# Mutating a nanobody against a *Telmatobacter* response regulator

A site made of helices, strands and loops poses a mixed chemical problem: a binder must cover nonpolar side chains, replace the water around exposed backbone groups and accommodate charges of both signs. Such a surface was presented here by a response regulator from *Telmatobacter* sp. DSM 110680.

Target sequence, possibly a single domain: METKRPKVLVIDDEPTHADTLAMVLNISGFEAIAAHSATHGVDLAMQTAFDYLVTDVVMNGMNGIDAAIAIHRLLPNCRILLISGNNDTSPLLDAAIAQGHAFDILAKPVHPTVLLSYLRAPAGTIPE

Starting nanobody (VHH): QVQLVESGGGSVQAGGSLRLSCAASGSTSILLDFGWFRQAPGKEREGVAALKRRDGSTYYADSVKGRFTVSLDNAKNTVYLQMNSLKPEDTALYYCAASQFNTRRYFSPELYAYWGQGTQVTVSA

Predicted structure:
């Protein structure tokens, strides 16, 4: 019986960043698909049950937080990681917190080994 | 590149206090979470206290709640651990750690990429 590889959706409107990160994940024991816009990412989440979402926050059109909210509704068990720059995501993160959303955040720059540590780490006990 | 340097460890009698410091240098703007971990001989490393830089939220292991306080001086890029009412069970090597993550898994050592060398705390009965 085949061991199932966790499925990861990567959203970044910089195609090289999205494709490169997905490629690294695919050679590292994951099944990753890149989307180059939030709307494309949401469409993919309607078709496939992803275990993880990794999304840049600031993007043209729909931002990554709105994408994360939409995908959480579609896939309640999907674990979501936002990728943020310190200066360019604060107002969006503040607005999400005010609405009661507490997403995990990884500060740029994204190093593959750091991301892999997150994805491989046990879920652990989440304090309530 | 980030470096963490701890100081303030030492020996104290039970009931005493110590204040640990952890000075961060280098590319510190990427650091979102800070943690204090400890490891006693023959035991696994455990999370003691954590602080989220964004909102200043603090978290503590049950064994230290009410006795330990973690704080951050952003101007000095220095994290502190104030340890009061120390017990012999607090004897351990204490590590400062820092992370590019802001998560609910603040006691998961796997999520901390940057670690200090550790400072010994010894509490005698």

All structures and outcomes were computed, and no affinity was measured. Residues are numbered sequentially along each chain, not by an antibody scheme. At each step, a script mutated the best design so far, called the template, and the variant was compared with it.

## Step 1: L32Y, R54L and L111W

With L32Y, R54L and L111W present, the predicted hold on the target loosened greatly. In the template, L32 in CDR1 lay against target I105 and A107, and L111 in CDR3 against target Y118. R54 in CDR2 engaged a target helix, touching L93, hydrogen-bonding to the S90 backbone and forming a salt bridge with D94. Leucine cannot supply those polar interactions, and the aromatic replacements may have been too bulky, but the variant had no reliable pose in which to check either idea.

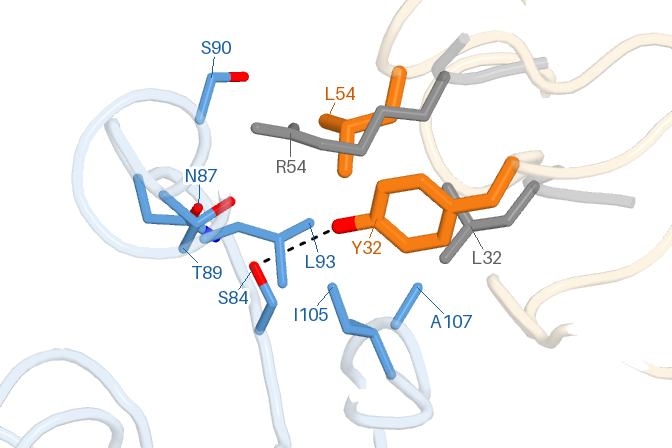
L32Y and R54L, with old side chains in gray, new ones in orange and target residues, including S90, L93, I105 and A107, in blue. Each close-up shows one of several predicted models, with close polar atoms joined by dashes; a bond that most other predictions lack is treated as absent in the text.

## Step 2: N102Y and R105D

Carrying N102Y and R105D in CDR3, the nanobody was expected to bind far worse. Binder N102 had paired its backbone with that of target I105. Binder R105, although near the positive charge of target R79, had rested on target Y118 and A123 and hydrogen-bonded to the backbone of A121 and P122. Aspartate lacks arginine's reach and donor groups, which may have outweighed its complementary charge. The variant could not be placed with confidence.

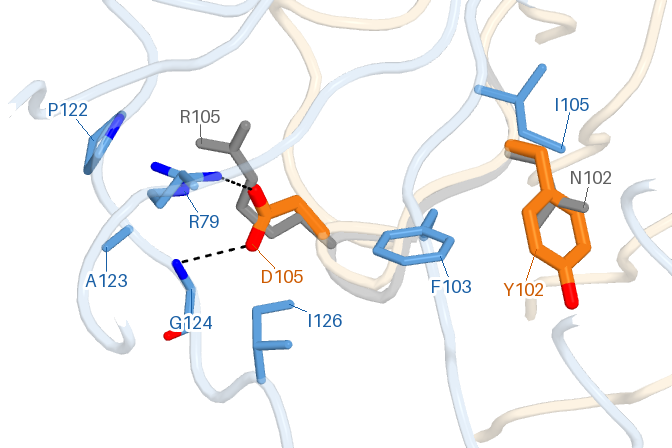
R105D and N102Y near target R79, I105, P122 and A123.

## Step 3: N102I, R104V and F107Y

The CDR3 mutations N102I, R104V and F107Y strongly destabilized the modelled complex. Beyond the backbone pairing at binder N102, R104 had leaned on target I126, whereas binder F107 had no persistent contact. Two new β-branched residues might have altered the loop's shape, although no dependable pose emerged to show this.

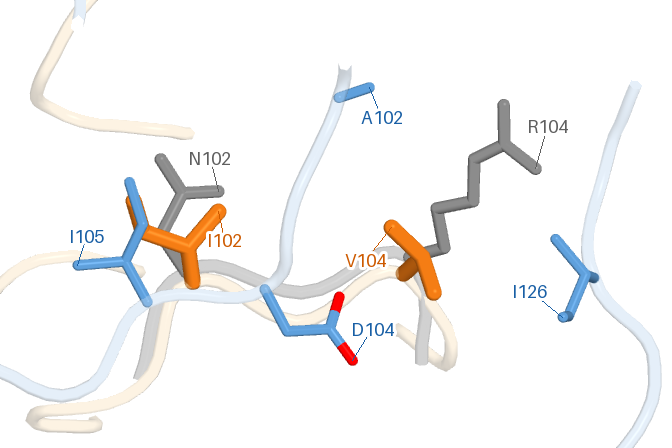
R104V and N102I laid onto the template's pose, beside target A102, D104, I105 and I126.

## Step 4: R105S and L111I

Once R105S and L111I were introduced, the computed grip weakened sharply, and the binding geometry became uncertain. Serine was probably too short to bridge target Y118 and the A121–A123 loop as arginine had. Isoleucine preserved leucine's hydrophobicity, but its branching may have suited target Y118 less well.

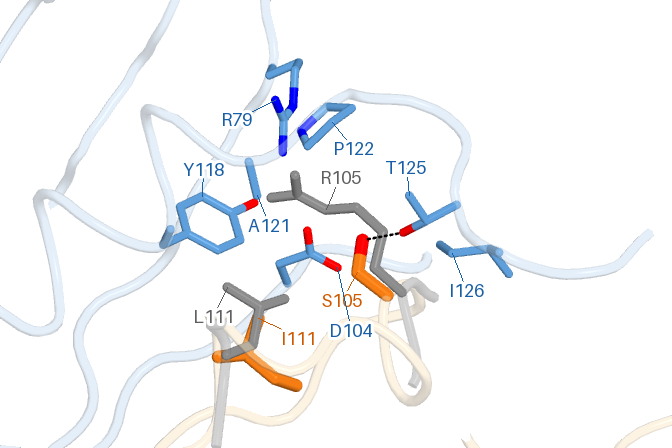
R105S and L111I with target R79, Y118, A121 and P122.

## Step 5: I30N, L32W and Q100L

With I30N, L32W and Q100L in place, predicted binding was worse. In CDR1, N30 remained peripheral, while W32 kept leucine's partners and added target N86. In CDR3, L100 retained the backbone pairing with target A107 and met V114, but lacked glutamine's side-chain hydrogen bonds to the backbone of target A107 and P109. Elsewhere, binder T103 gained a hydrogen bond to target D104, and binder R105 lost its bond to target A121. The added packing apparently did not repay the polar losses.

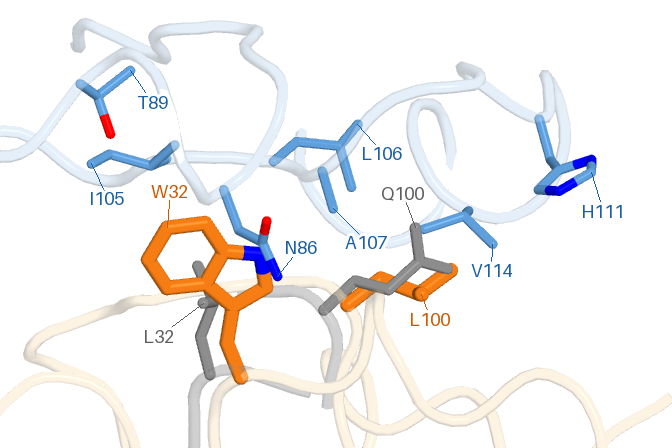
Q100L and L32W among target N86, I105, A107 and V114.

## Step 6: S29I, Q100L and R105Y

The predicted outcome of S29I, Q100L and R105Y was a much less stable complex. Position 29 in CDR1 only grazed target N86, before and after, and L100 again exchanged hydrogen bonds for contact with target V114. Binder Y105 lay against target R79, Y118 and I126 without arginine's bonds to the loop backbone, while binder L32 parted from target I105. Losing polar anchors at both CDR3 positions plausibly contributed.

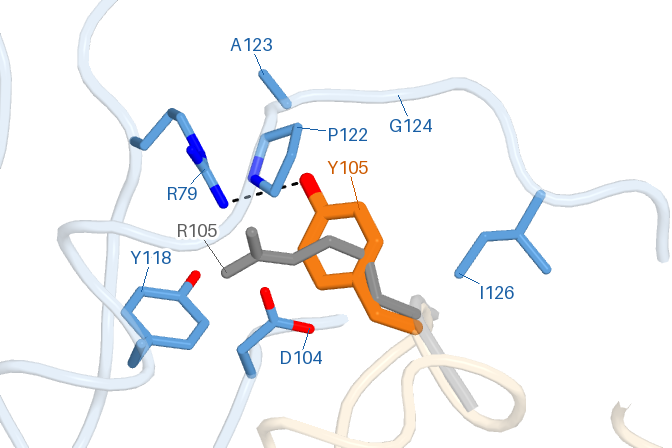
R105Y beside target R79, Y118, P122 and I126.

## Step 7: S29D, F101H and Y106D

Given S29D, F101H and Y106D, the modelled hold slackened greatly. F101 in CDR3 had occupied a hydrophobic patch formed by target L81, L106, V114 and Y118. The smaller, more polar histidine lost L81 and Y118 and hydrogen-bonded to the target A107 backbone. Binder D106 gave up tyrosine's contact with target P127, and binder D29 had no lasting partner. The pose shifted, breaking the backbone pairing of binder Q100 with target A107, perhaps because the patch was poorly filled.

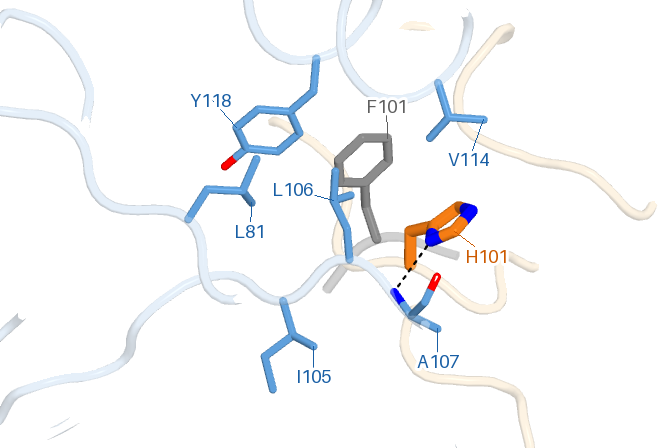
F101H with target L81, L106, A107, V114 and Y118.

## Step 8: S29Y and R105N

The variant bearing S29Y and R105N was predicted to bind much more weakly. Binder Y29 found no consistent contact. Binder N105 hydrogen-bonded to the backbone of target G124 but abandoned arginine's partners, and binder R54 lost its bond to target S90. A short polar group thus seemed a poor substitute for arginine.

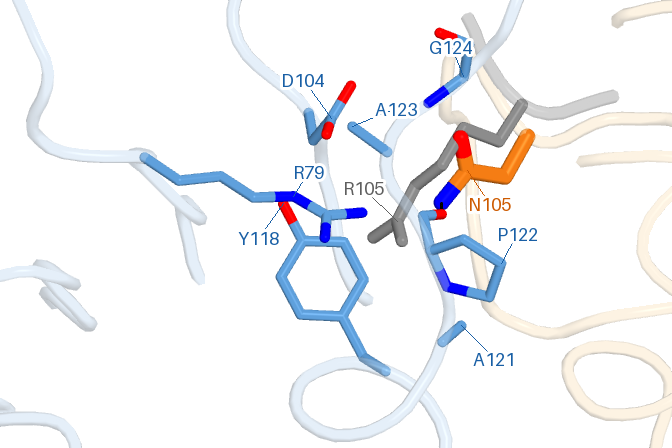
R105N near target Y118, A121, P122 and G124.

## Step 9: I30R and T103Y

Together, I30R and T103Y severely destabilized the computed complex, leaving no trustworthy pose. Binder I30 had only brushed target A107, K108 and P109, whereas T103 in CDR3 had sat against target D104 and Y118. A tyrosine ring may not have fitted there, and an arginine near target K108 may have added repulsion.

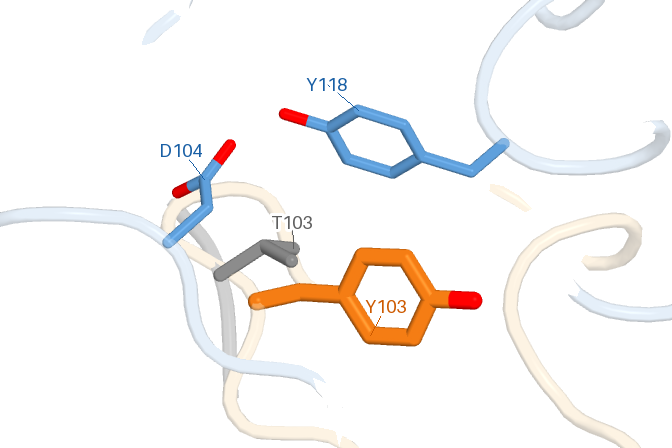
T103Y superimposed on the template's pose, with target D104 and Y118.

## Step 10: R54I, T103W and R105I

When R54I, T103W and R105I were present, the expected hold was far looser. Isoleucine could reproduce neither the salt bridge from binder R54 to target D94 nor the hydrogen bonds from binder R105 to the target loop, and tryptophan greatly enlarged position 103. Any of these might have mattered, since the variant's placement remained unresolved.

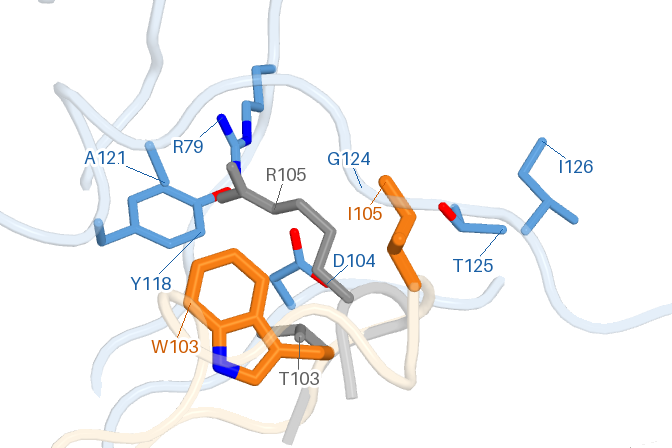
R105I and T103W beside target R79, D104, Y118 and A121.

## Step 11: R54N, T103Y and E110T

With R54N, T103Y and E110T, the nanobody was predicted to bind far worse, again without a credible pose. E110 in CDR3 had merely skimmed target S117, A121 and P122. Suspicion therefore fell more on the charge removed opposite target D94 and the ring introduced beside target D104 and Y118, though neither was isolated.

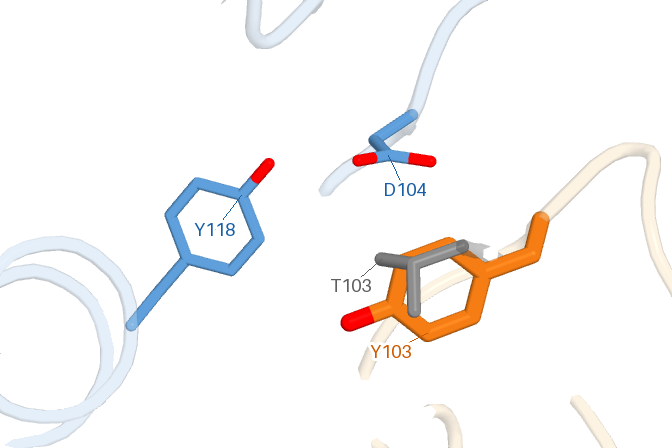
T103Y next to target D104 and Y118.

## Step 12: R105F and E110V

The modelled effect of R105F and E110V was to destabilize the complex. Binder F105 contacted target R79, T125 and P127, but its ring could not hydrogen-bond to the loop backbone. Binder V110 stayed marginal, and L32 lost target I105. As with tyrosine, aromatic packing appeared not to replace arginine's interactions.

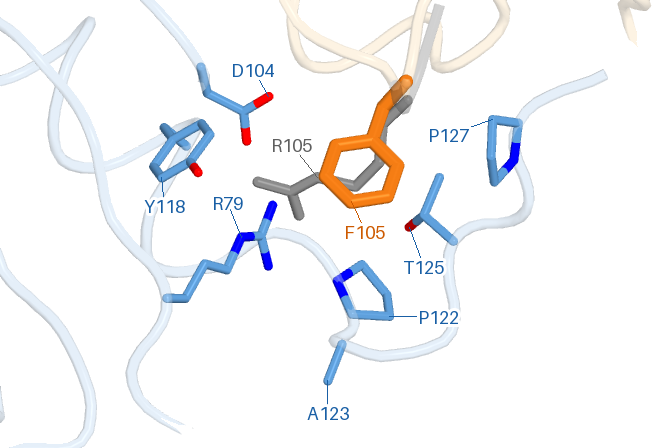
R105F among target R79, Y118, T125 and P127.

## Step 13: Y106E and L111I

With Y106E and L111I present, the predicted grip loosened sharply. Binder Y106 had covered target P127, and binder L111 target Y118, but neither replacement kept a stable contact. Binder R105 also lost its hydrogen bond to target A121. The missing packing offered a likely explanation, with even leucine's isomer failing to maintain it.

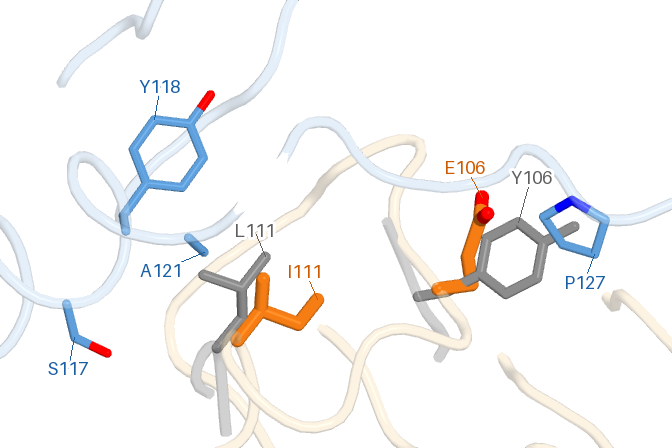
L111I and Y106E with target S117, Y118, A121 and P127.

## Step 14: N102D and S108V

Carrying N102D and S108V, the nanobody was expected to bind better, and it became the template. Binder D102 preserved the backbone pairing with target I105, while V108 in CDR3 reached target P122, where serine had made no regular contact. Binder Y106 gained a backbone pairing with target T125, and E110 settled against target P122. Binder R54 lost its bond to target S90, and R104 and R105 lost packing with target I126 and Y118, respectively. A closer fit to the target's terminal loop may have outweighed these losses, but neither mutation could be credited alone.

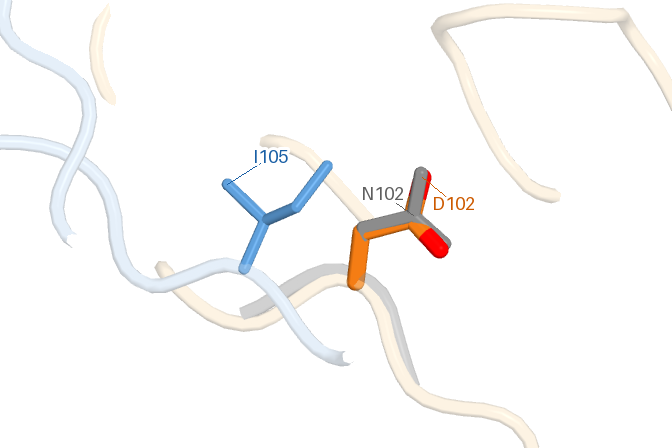
N102D alongside target I105.

## Step 15: I30T, T103S and L111T

Adding I30T, T103S and L111T greatly destabilized the predicted complex, and no convincing pose remained. In the new template, I30 lay at the rim, T103 met target D104, and L111 rested on target Y118 and A121. Each replacement was smaller and more polar, so lost nonpolar packing was a reasonable inference.

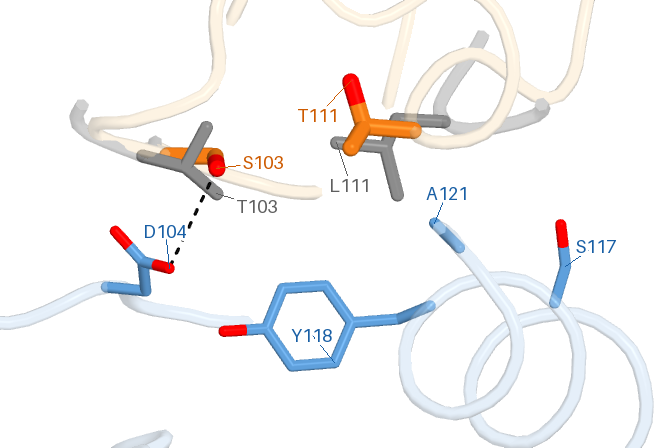
L111T and T103S near target D104, S117, Y118 and A121.

## Step 16: S29D, R53T and R104N

Once S29D, R53T and R104N were introduced, the computed hold tightened, and the variant became the template. Binder R104 had touched target A102 and made a backbone hydrogen bond with target D104; N104 instead lay against target P127. Binder L111 lost target A121. Neither position 29 nor position 53, in CDR2, engaged the target steadily before or after. All three mutations made the nanobody's charge more negative, but the contacts did not clearly explain the gain.

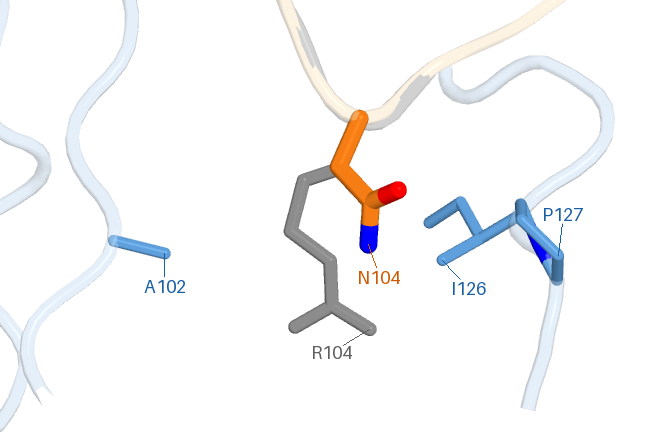
R104N with target A102, I126 and P127.

## The design combining S29D, R53T, N102D, R104N and S108V

The best design carried the mutations of steps 14 and 16. It had a confidently modelled interface and was predicted to bind far better than the starting nanobody.

Final sequence: QVQLVESGGGSVQAGGSLRLSCAASGSTDILLDFGWFRQAPGKEREGVAALKTRDGSTYYADSVKGRFTVSLDNAKNTVYLQMNSLKPEDTALYYCAASQFDTNRYFVPELYAYWGQGTQVTVSA

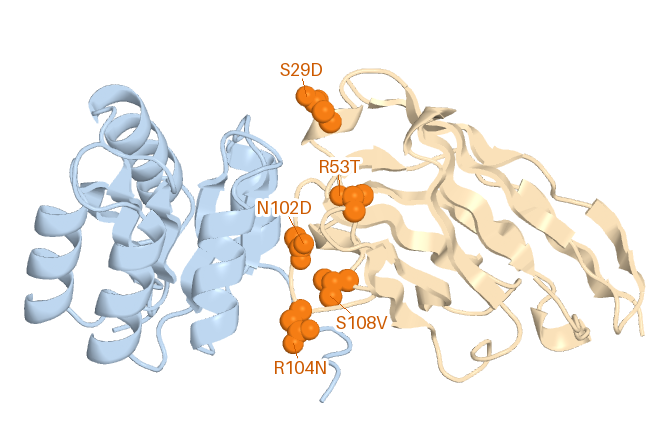
The whole final complex, with the target in pale blue, the binder in pale orange and side chains that differ from the start as orange spheres.

## What the predictions favored

CDR3 carried most of the interface, although mutations always came in groups, so preferences at single positions remain inferences. The predictions favored backbone pairing from binder positions 100, 102 and 106 to target A107, I105 and T125, respectively. Glutamine at 100 added side-chain hydrogen bonds, phenylalanine at 101 filled the hydrophobic patch, and threonine at 103 fitted against target D104. Arginine at 105 reached the target loop backbone, tyrosine at 106 covered target P127, and leucine at 111 met target Y118. Outside CDR3, L32 supplied compact nonpolar packing and R54 a salt bridge to target D94.

The favored combinations included short polar residues at binder positions 102 and 104 and valine at 108, although valine's contact with target P122 was not evident in the final model. The predictions disfavored every variant that replaced binder R54, R105 or L111, enlarged or trimmed T103, or placed aromatics at 32, leucine at 100, histidine at 101, bulky residues at 102 or acids at 106. Above all, they argued against trading hydrogen bonds to the target's backbone for additional hydrophobic bulk.